# Designing a minibinder for a DNA methyltransferase repair protein

The target is methylated-DNA--[protein]-cysteine S-methyltransferase from Actinomycetes bacterium.

Target sequence: MNWMANTVLHWAVVKSPIGDLVLLGSSAGLTRIAWDVSNPSEFAASEADRGGFTQTSSLPVTSVTAAGQQLADWFGGRRIEFDVPLSPDPRAKDSFSGRVLLATSRIPSGQTVTYGEIARAAGAPSGYRAAGNALGGNPIPIIVPCHRVVAANGLGGFGGGRERKLLLLAIEQA

Starting binder: MSPKERKRAEEIGEGFEFFIRKVEEKNKDNPEMKGLLRRARKALRDYREEVAKKEPDLNALRRYIRELAWALPELQ

Co-folded model of the target and the binder:
């Protein structure tokens, strides 16, 4: 029974100012946040296959329902920090990308750092391009706040587009 | 407001307009959404007028951002 609970990937769609978000999670924790998903159930099935889950479900699970509620509160200005368990936790990987995402999670709301600063914090002072690649691979944006990392002389890139990055930053300035 | 801060505030307005336009295109034949869209456009206009002031009121800017963030999910 415990094995079966960990083999189901749950999904839900949450409305937000930056468009619909698809949340994926299991009994162990939140797995993914995604945008620009035209078919959420097919996306969940593909992610389940890649993640070793045996099935998907649109029924609630605590990780997904808690993340959805906390995101709604965060977008509404009622919450500053998240406390949903992440599984797998991308910040816990024993790798440069894990160290980049961990350093990123330590940037306070309302502040930004540069790609160079994140690369240095992750132990590779000349690795700003590799830091950008690690941030582009972030499976749980917003909660792991890759939008807080910017270029030295501008906004920089963002996998969800410049406009989403600007809106996320704006909400934290409010 | 510094020139850098003003440029970022103007870019944020462009970001909100981008999402408002997406909602407008999705709902161009939906008269029920016209009132909500007018409210969102008014909040964006008020935000932009405040940014244009010599010394913007930061609390007003924050209020307009929250109003826009509230309105956009209701439109989707």
């Amino acid at each position: 029974m415990n094995w079966m609970a960990n083999t189901v990937l749950h999904w839900a769609v949450v409305k937000s100012p930056i468009g619909d978000l698809v949340l994926l999670g299991s009994s162990a924790g939140l797995t993914r946040i995604a945008w620009d998903v035209s078919n959420p159930s097919e996306f969940a099935a593909s992610e389940a296959d890649r993640g070793g889950f045996t099935q998907t479900s649109s029924l609630p699970v605590t990780s997904v329902t808690a993340a959805g509620q906390q995101l709604a509160d965060w977008f509404g200005g009622r919450r500053i920090e998240f406390d949903v368990p992440l599984s797998p936790d991308p910040r816990a990987k024993d790798s440069f990308s894990g160290r980049v995402l961990l350093a990123t999670s330590r940037i306070p709301s309302g502040q930004t750092v540069t790609y160079g600063e994140i690369a240095r914090a992750a132990g590779a002072p000349s690795g700003y391009r590799a830091a950008g690649n690690a941030l582009g691979g972030n499976p749980i944006p917003i909660i792991v706040p890759c939008h807080r990392v910017v270029a030295a002389n501008g906004l920089g890139g963002f996998g969800g587009g410049r406009e989403r990055k600007l809106l996320l930053l704006a909400i934290e300035q409010a | 407001m510094s020139p850098k801060e003003r440029k970022r505030a103007e870019e944020i307005g462009e970001g909100f307009e981008f999402f408002i336009r997406k909602v407008e295109e999705k709902n161009k034949d939906n008269p029920e959404m016209k009132g909500l869209l007018r409210r969102a456009r008014k909040a964006l206009r008020d935000y932009r007028e405040e940014v244009a002031k010599k010394e913007p009121d930061l609390n007003a800017l924050r209020r307009y951002i929250r109003e826009l963030a509230w309105a956009l999910p209701e439109l989707q």

Every structure and binding outcome here comes from computed predictions, with nothing measured.

## Round 1: arginine 8 to lysine, alanine 69 to serine

Problem: Are these binder changes a good or bad idea?

Solution: A bad idea; predicted binding drops sharply. Arg8 in helix 1 grazes target Leu166 and Leu169, while Ala69 in helix 3 grazes target Pro17, Phe75 and Ile171. The variant has no reliable pose. Serine may be too polar there, but either change could be responsible.

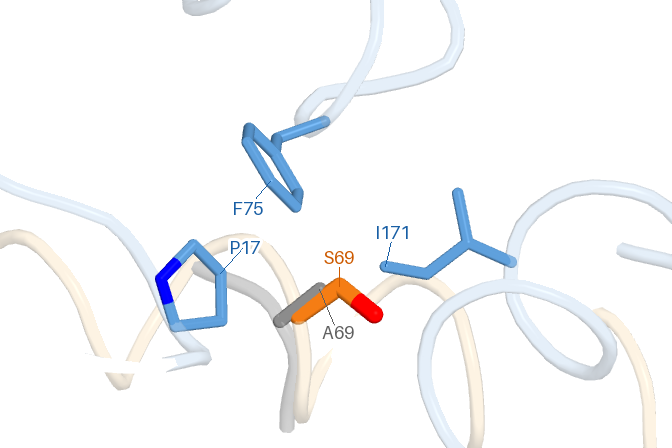
Alanine 69 to serine near target Pro17, Phe75 and Ile171, with the old side chain gray, the new orange and target residues blue. Dashes in these pictures mark polar contacts in a single prediction; the text follows the consensus of the predictions, so the two can differ.

## Round 2: phenylalanine 19 to histidine, glutamine 76 to arginine

Problem: If the binder carried both, would binding strengthen?

Solution: No, it is predicted to weaken greatly. Phe19 nestles against target Ile18, Glu163, Arg164 and Leu167, and terminal Gln76 hydrogen-bonds with target Lys15 and Ser16. The variant cannot be placed confidently. Polar histidine may suit that pocket poorly, and arginine may repel target Lys15.

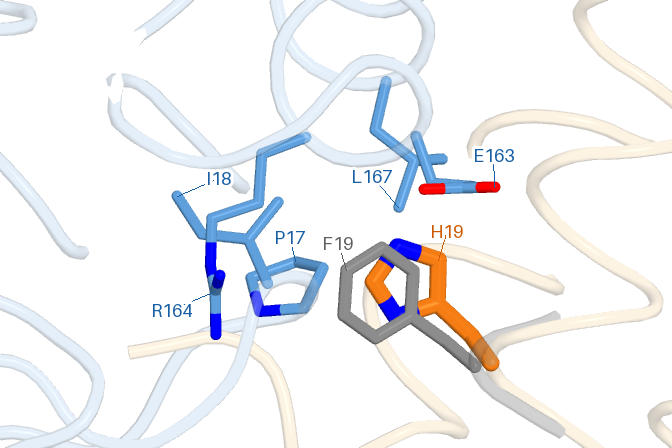
Phenylalanine 19 to histidine, overlaid on the earlier pose, near target Ile18 and Leu167.

## Round 3: alanine 69 to valine, leucine 72 to phenylalanine

Problem: Do these changes make the association less stable?

Solution: Yes, predicted stability falls. Val69 presses on target Ile171, and Phe72 keeps leucine's contact with target Pro17 while adding Leu167. However, binder Pro73 loses target Lys15 and Ser16, so the added bulk may displace the end of helix 3.

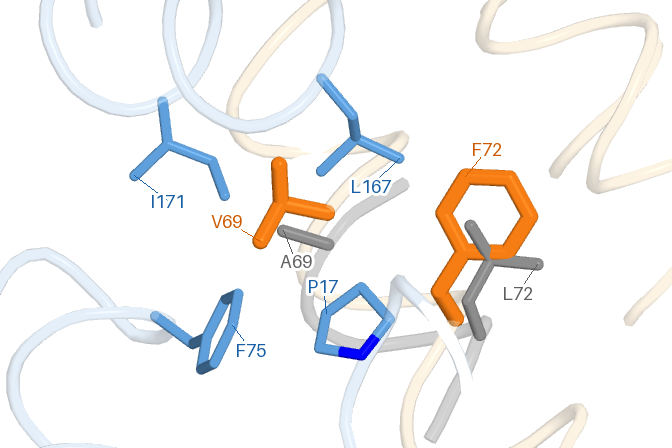
Alanine 69 to valine and leucine 72 to phenylalanine, near target Pro17, Leu167 and Ile171.

## Round 4: glutamate 11 to leucine, phenylalanine 16 to lysine

Problem: Would this variant beat the running best?

Solution: Probably not; it is predicted to fall far short. Glu11 forms a salt bridge with target Arg162, and Phe16 rests on target Leu167. No dependable pose remains, plausibly because one change removes a paired charge and the other brings charge to a hydrophobic patch.

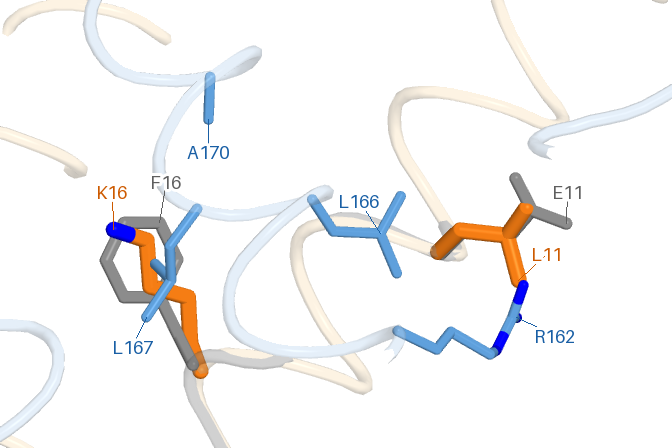
Glutamate 11 to leucine and phenylalanine 16 to lysine, overlaid on the earlier pose, near target Arg162 and Leu167.

## Round 5: arginine 8 to glutamine, glutamine 76 to arginine

Problem: What's the verdict on this pair?

Solution: Unfavorable, with much weaker predicted binding. Arg8's light contacts and Gln76's hydrogen bonds give way to an uncertain pose. Both positions also changed in earlier losses, but never alone, so the cause stays open.

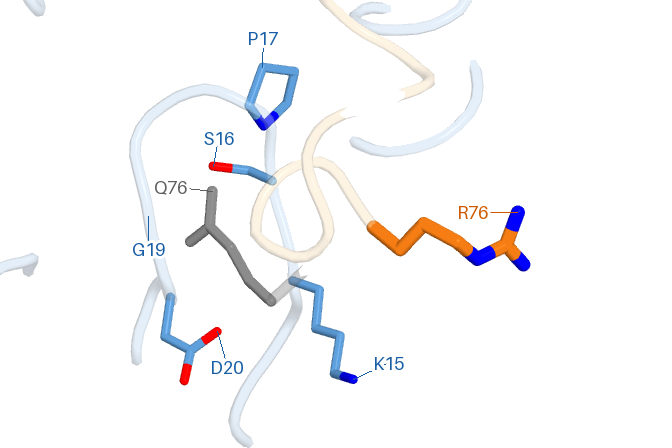
Glutamine 76 to arginine, overlaid on the earlier pose, near target Lys15 and Ser16.

## Round 6: glycine 15 to alanine

Problem: Good idea or bad idea for binding?

Solution: A good idea; predicted affinity rises greatly. Gly15 only skims target Glu163 and Leu167, whereas Ala15 sits against both and Leu166. The methyl probably fills a gap and steadies helix 1, outweighing binder Arg62's lost hydrogen bond to target Gln173. This becomes the running best.

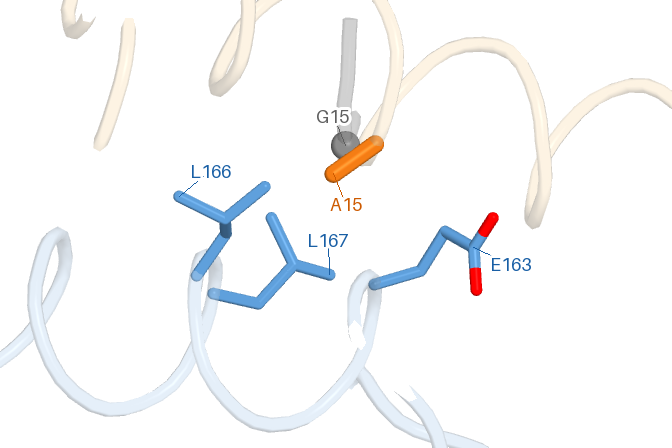
Glycine 15 to alanine, near target Glu163, Leu166 and Leu167.

## Round 7: isoleucine 12 to methionine, phenylalanine 19 to glutamine, leucine 72 to lysine

Problem: With these three, would binding get stronger?

Solution: No, modelled binding weakens severely. Ile12 meets target Ala170, Phe19 occupies its pocket, and Leu72 covers target Pro17. The variant finds no convincing pose, perhaps because two hydrophobic anchors turn polar or charged.

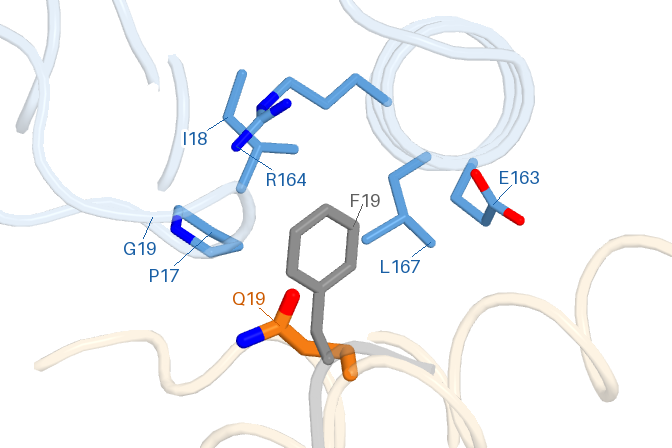
Phenylalanine 19 to glutamine, overlaid on the earlier pose, near target Ile18 and Leu167.

## Round 8: isoleucine 65 to tyrosine, proline 73 to tyrosine

Problem: Do two tyrosines destabilize the association?

Solution: No, it is predicted to become more stable. Tyr65 keeps target Ala170 and Ala174 and adds Gln173, while Tyr73, like proline, lies along target Lys15, Ser16 and Pro17. Binder Arg62 regains its hydrogen bond, though Ala15 loses target Leu167. Neither tyrosine earns sole credit, and both join the running best.

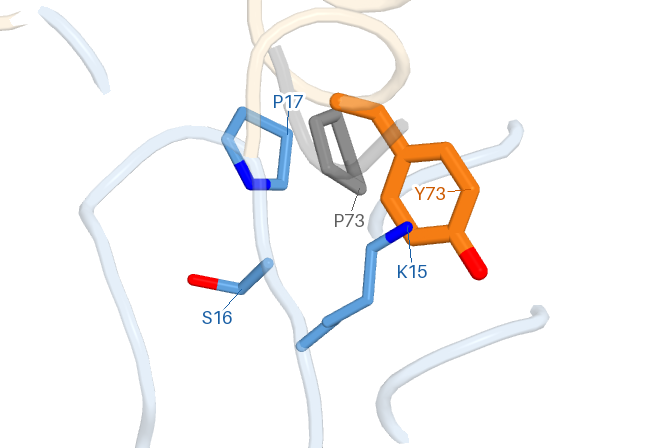
Proline 73 to tyrosine, near target Lys15, Ser16 and Pro17.

## Round 9: phenylalanine 18 to valine, arginine 62 to lysine, tyrosine 73 to threonine

Problem: If built, would this outbind the running best?

Solution: Probably not; it is expected to fall short. Val18 still meets target Glu163, but Lys62 lacks arginine's hydrogen bond to target Gln173, which binder Tyr65 also leaves. Thr73 loses target Pro17. These small losses may add up.

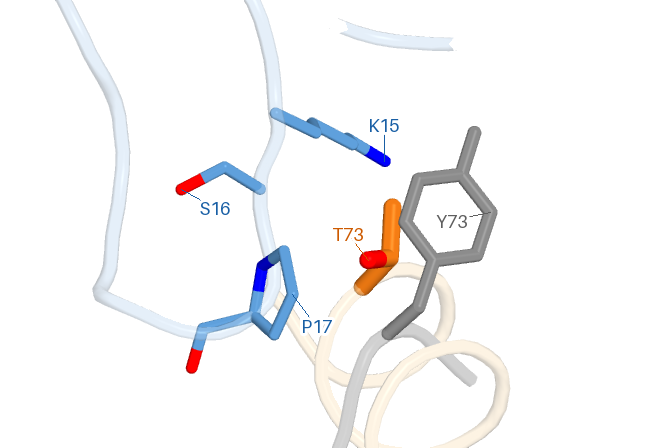
Tyrosine 73 to threonine, near target Lys15, Ser16 and Pro17.

## Round 10: phenylalanine 16 to leucine, arginine 66 to glutamate

Problem: What's the verdict here?

Solution: Unfavorable; computed binding is far weaker. Leu16 keeps target Leu167 but loses Ala170, while position 66 stays peripheral with its charge reversed. Despite gains at binder Ala15 and Tyr65, Ile12 loses target Leu166, and Arg62 and Tyr65 lose target Gln173. The helices may settle less snugly.

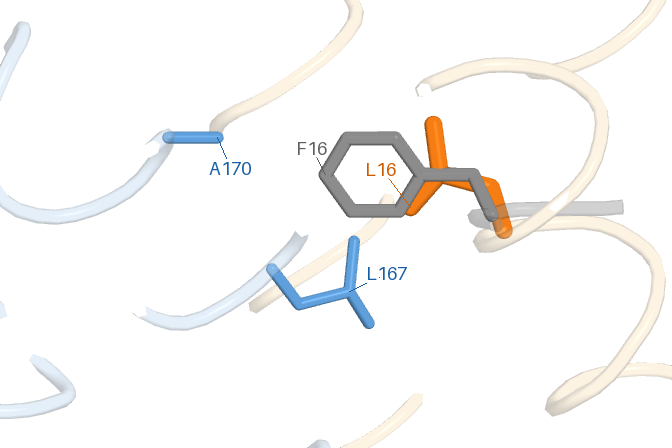
Phenylalanine 16 to leucine, near target Leu167 and Ala170.

## Round 11: lysine 34 to aspartate

Problem: Is this charge reversal a good or bad idea?

Solution: Neither, really; predicted binding holds steady. Position 34, on binder helix 2, makes no lasting target contact with either side chain. The change is not kept.

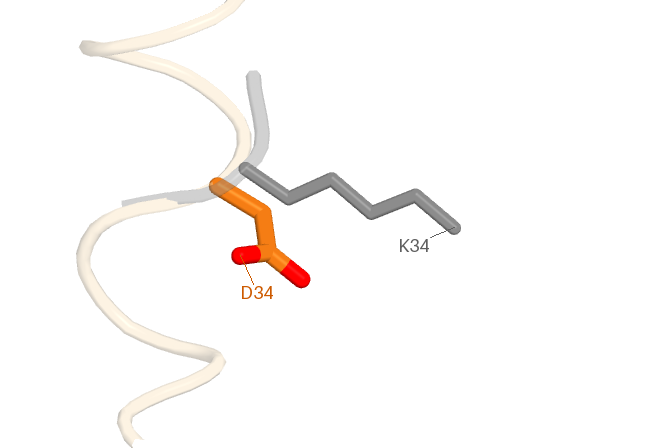
Lysine 34 to aspartate, with no target residue close enough to draw.

## Round 12: lysine 4 to tryptophan

Problem: If the binder carried Trp4, would binding strengthen?

Solution: No, it is predicted to stay about the same. Lys4 brushes target Ala152, and Trp4 merely brushes target Asn153. A large ring apparently adds little at this edge, and Lys4 stays.

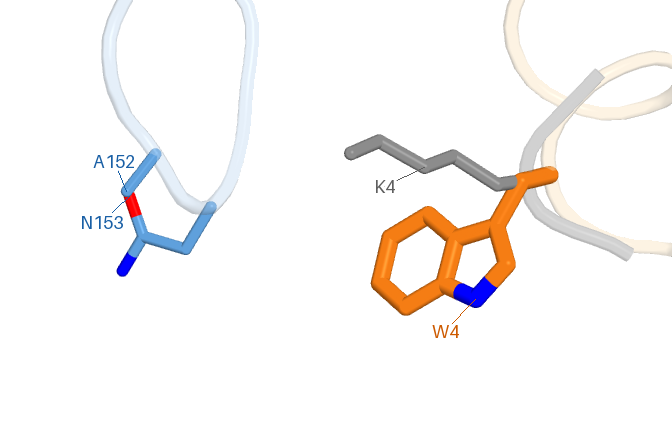
Lysine 4 to tryptophan, near target Ala152 and Asn153.

## Round 13: phenylalanine 18 to alanine, phenylalanine 19 to tyrosine

Problem: Does this pair make the association less stable?

Solution: Yes, far less stable in the prediction. Both original rings contact target Glu163, and the variant has no trustworthy pose. Alanine may sacrifice packing, or tyrosine's hydroxyl may fit badly beside target Ile18 and Leu167.

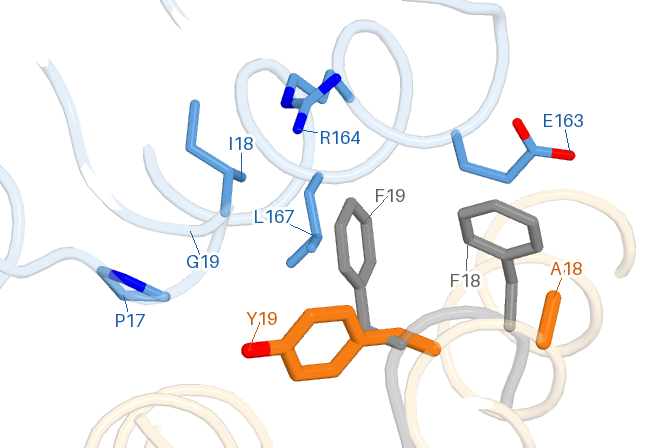
Phenylalanine 18 to alanine and phenylalanine 19 to tyrosine, overlaid on the earlier pose, near target Ile18, Glu163 and Leu167.

## Round 14: arginine 66 to leucine, tyrosine 73 to leucine, glutamine 76 to tyrosine

Problem: Would this combination beat the running best?

Solution: Probably not; its predicted binding falls far short. Leu66 and Tyr76 turn glancing contacts into packing on target Ala174 and Gly19 respectively, and Tyr76's backbone hydrogen-bonds to target Lys15. Leu73 loses target Pro17, but the contacts do not explain so large a drop.

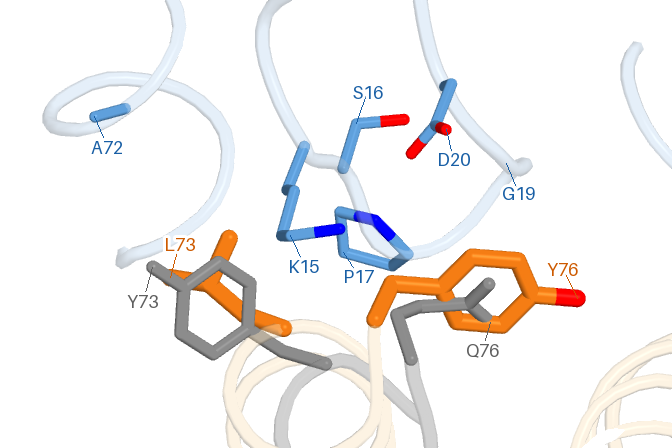
Glutamine 76 to tyrosine and tyrosine 73 to leucine, near target Lys15, Pro17 and Gly19.

## Round 15: tyrosine 65 to threonine, glutamate 67 to leucine, tyrosine 73 to threonine

Problem: What's the verdict on these three?

Solution: Favorable: predicted binding improves. Thr65 keeps target Ala170 and Ala174 but loses Gln173; Thr73 keeps target Lys15 and Ser16 but loses Pro17. Position 67 has no steady target contact before or after. Binder Gln76 regains a hydrogen bond to target Ser16's backbone, so smaller side chains may help the tail settle. All three join the running best, their separate effects unknown.

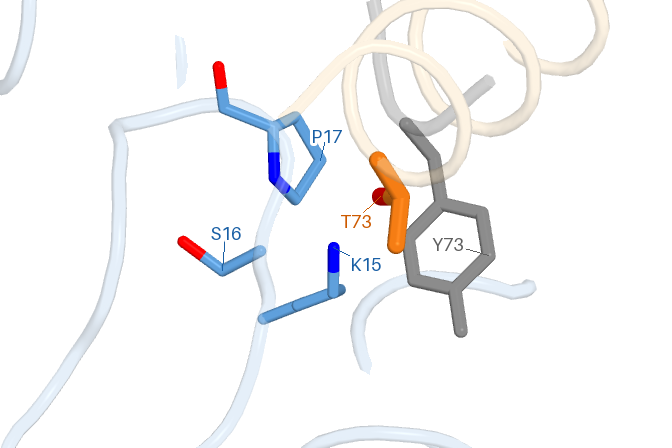
Tyrosine 73 to threonine, near target Lys15, Ser16 and Pro17.

## Round 16: glutamate 11 to methionine, arginine 66 to valine

Problem: Is removing these charges a good or bad idea?

Solution: A bad idea; modelled binding drops. Met11 keeps target Leu166 but cannot form the salt bridge with target Arg162. Val66 loses arginine's packing and hydrogen bond with target Ala174, which binder Thr65 also leaves. Either polar link may matter.

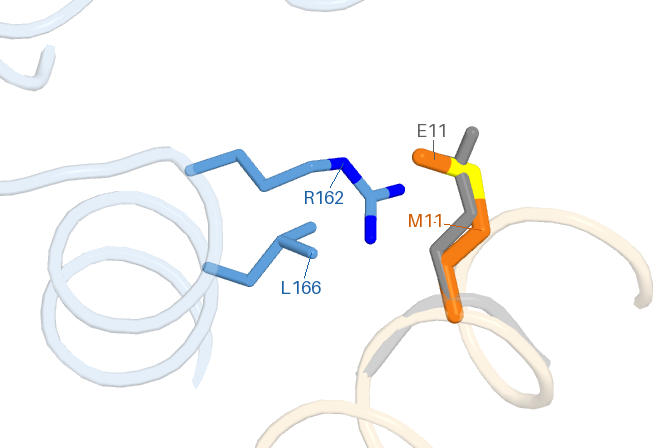
Glutamate 11 to methionine, near target Arg162 and Leu166.

## Round 17: alanine 15 to tyrosine

Problem: With Tyr15, would binding get stronger?

Solution: No, it is predicted to weaken drastically. Ala15 fits against target Glu163 and Leu166, and tyrosine leaves no credible pose. The gap seems to have room for a methyl but not this ring.

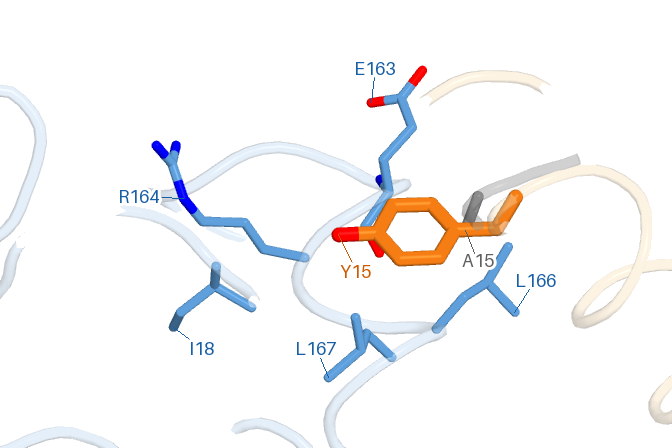
Alanine 15 to tyrosine, near target Glu163, Leu166 and Leu167.

## The overall best

The round 15 design is best, with far stronger predicted binding than the start and a confidently modelled interface. It carries glycine 15 to alanine, isoleucine 65 to threonine, glutamate 67 to leucine and proline 73 to threonine.

Final binder: MSPKERKRAEEIGEAFEFFIRKVEEKNKDNPEMKGLLRRARKALRDYREEVAKKEPDLNALRRYTRLLAWALTELQ

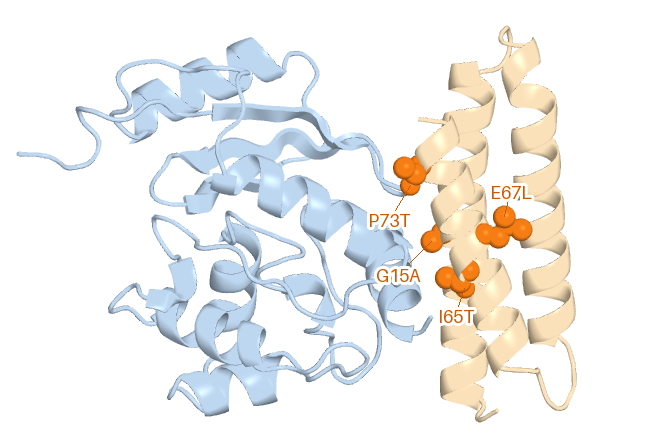
The final complex, with the target pale blue, the binder pale orange and side chains that differ from the start as orange spheres.

## What this target wants

The predictions favor a close hydrophobic fit between binder helix 1 and the target helix bearing Leu166, Leu167 and Ala170. The clearest preference is alanine at binder position 15, which far outperforms glycine and tyrosine. Combined changes suggest keeping aliphatic Ile12, aromatic Phe16, Phe18 and Phe19, and acidic Glu11 opposite target Arg162.

On binder helix 3, they favor Arg62 and Arg66 hydrogen-bonding to the target's terminal backbone, with small Ala69 and hydrophobic Leu72 against target Pro17. Threonines at 65 and 73 do well alongside Leu67, with Gln76 reaching target Ser16.

The predictions discourage crowding binder position 15, making hydrophobic anchors polar, or removing the polar links around them. Single changes at peripheral positions 4 and 34 make little difference, and extra contacts alone do not ensure stronger predicted binding.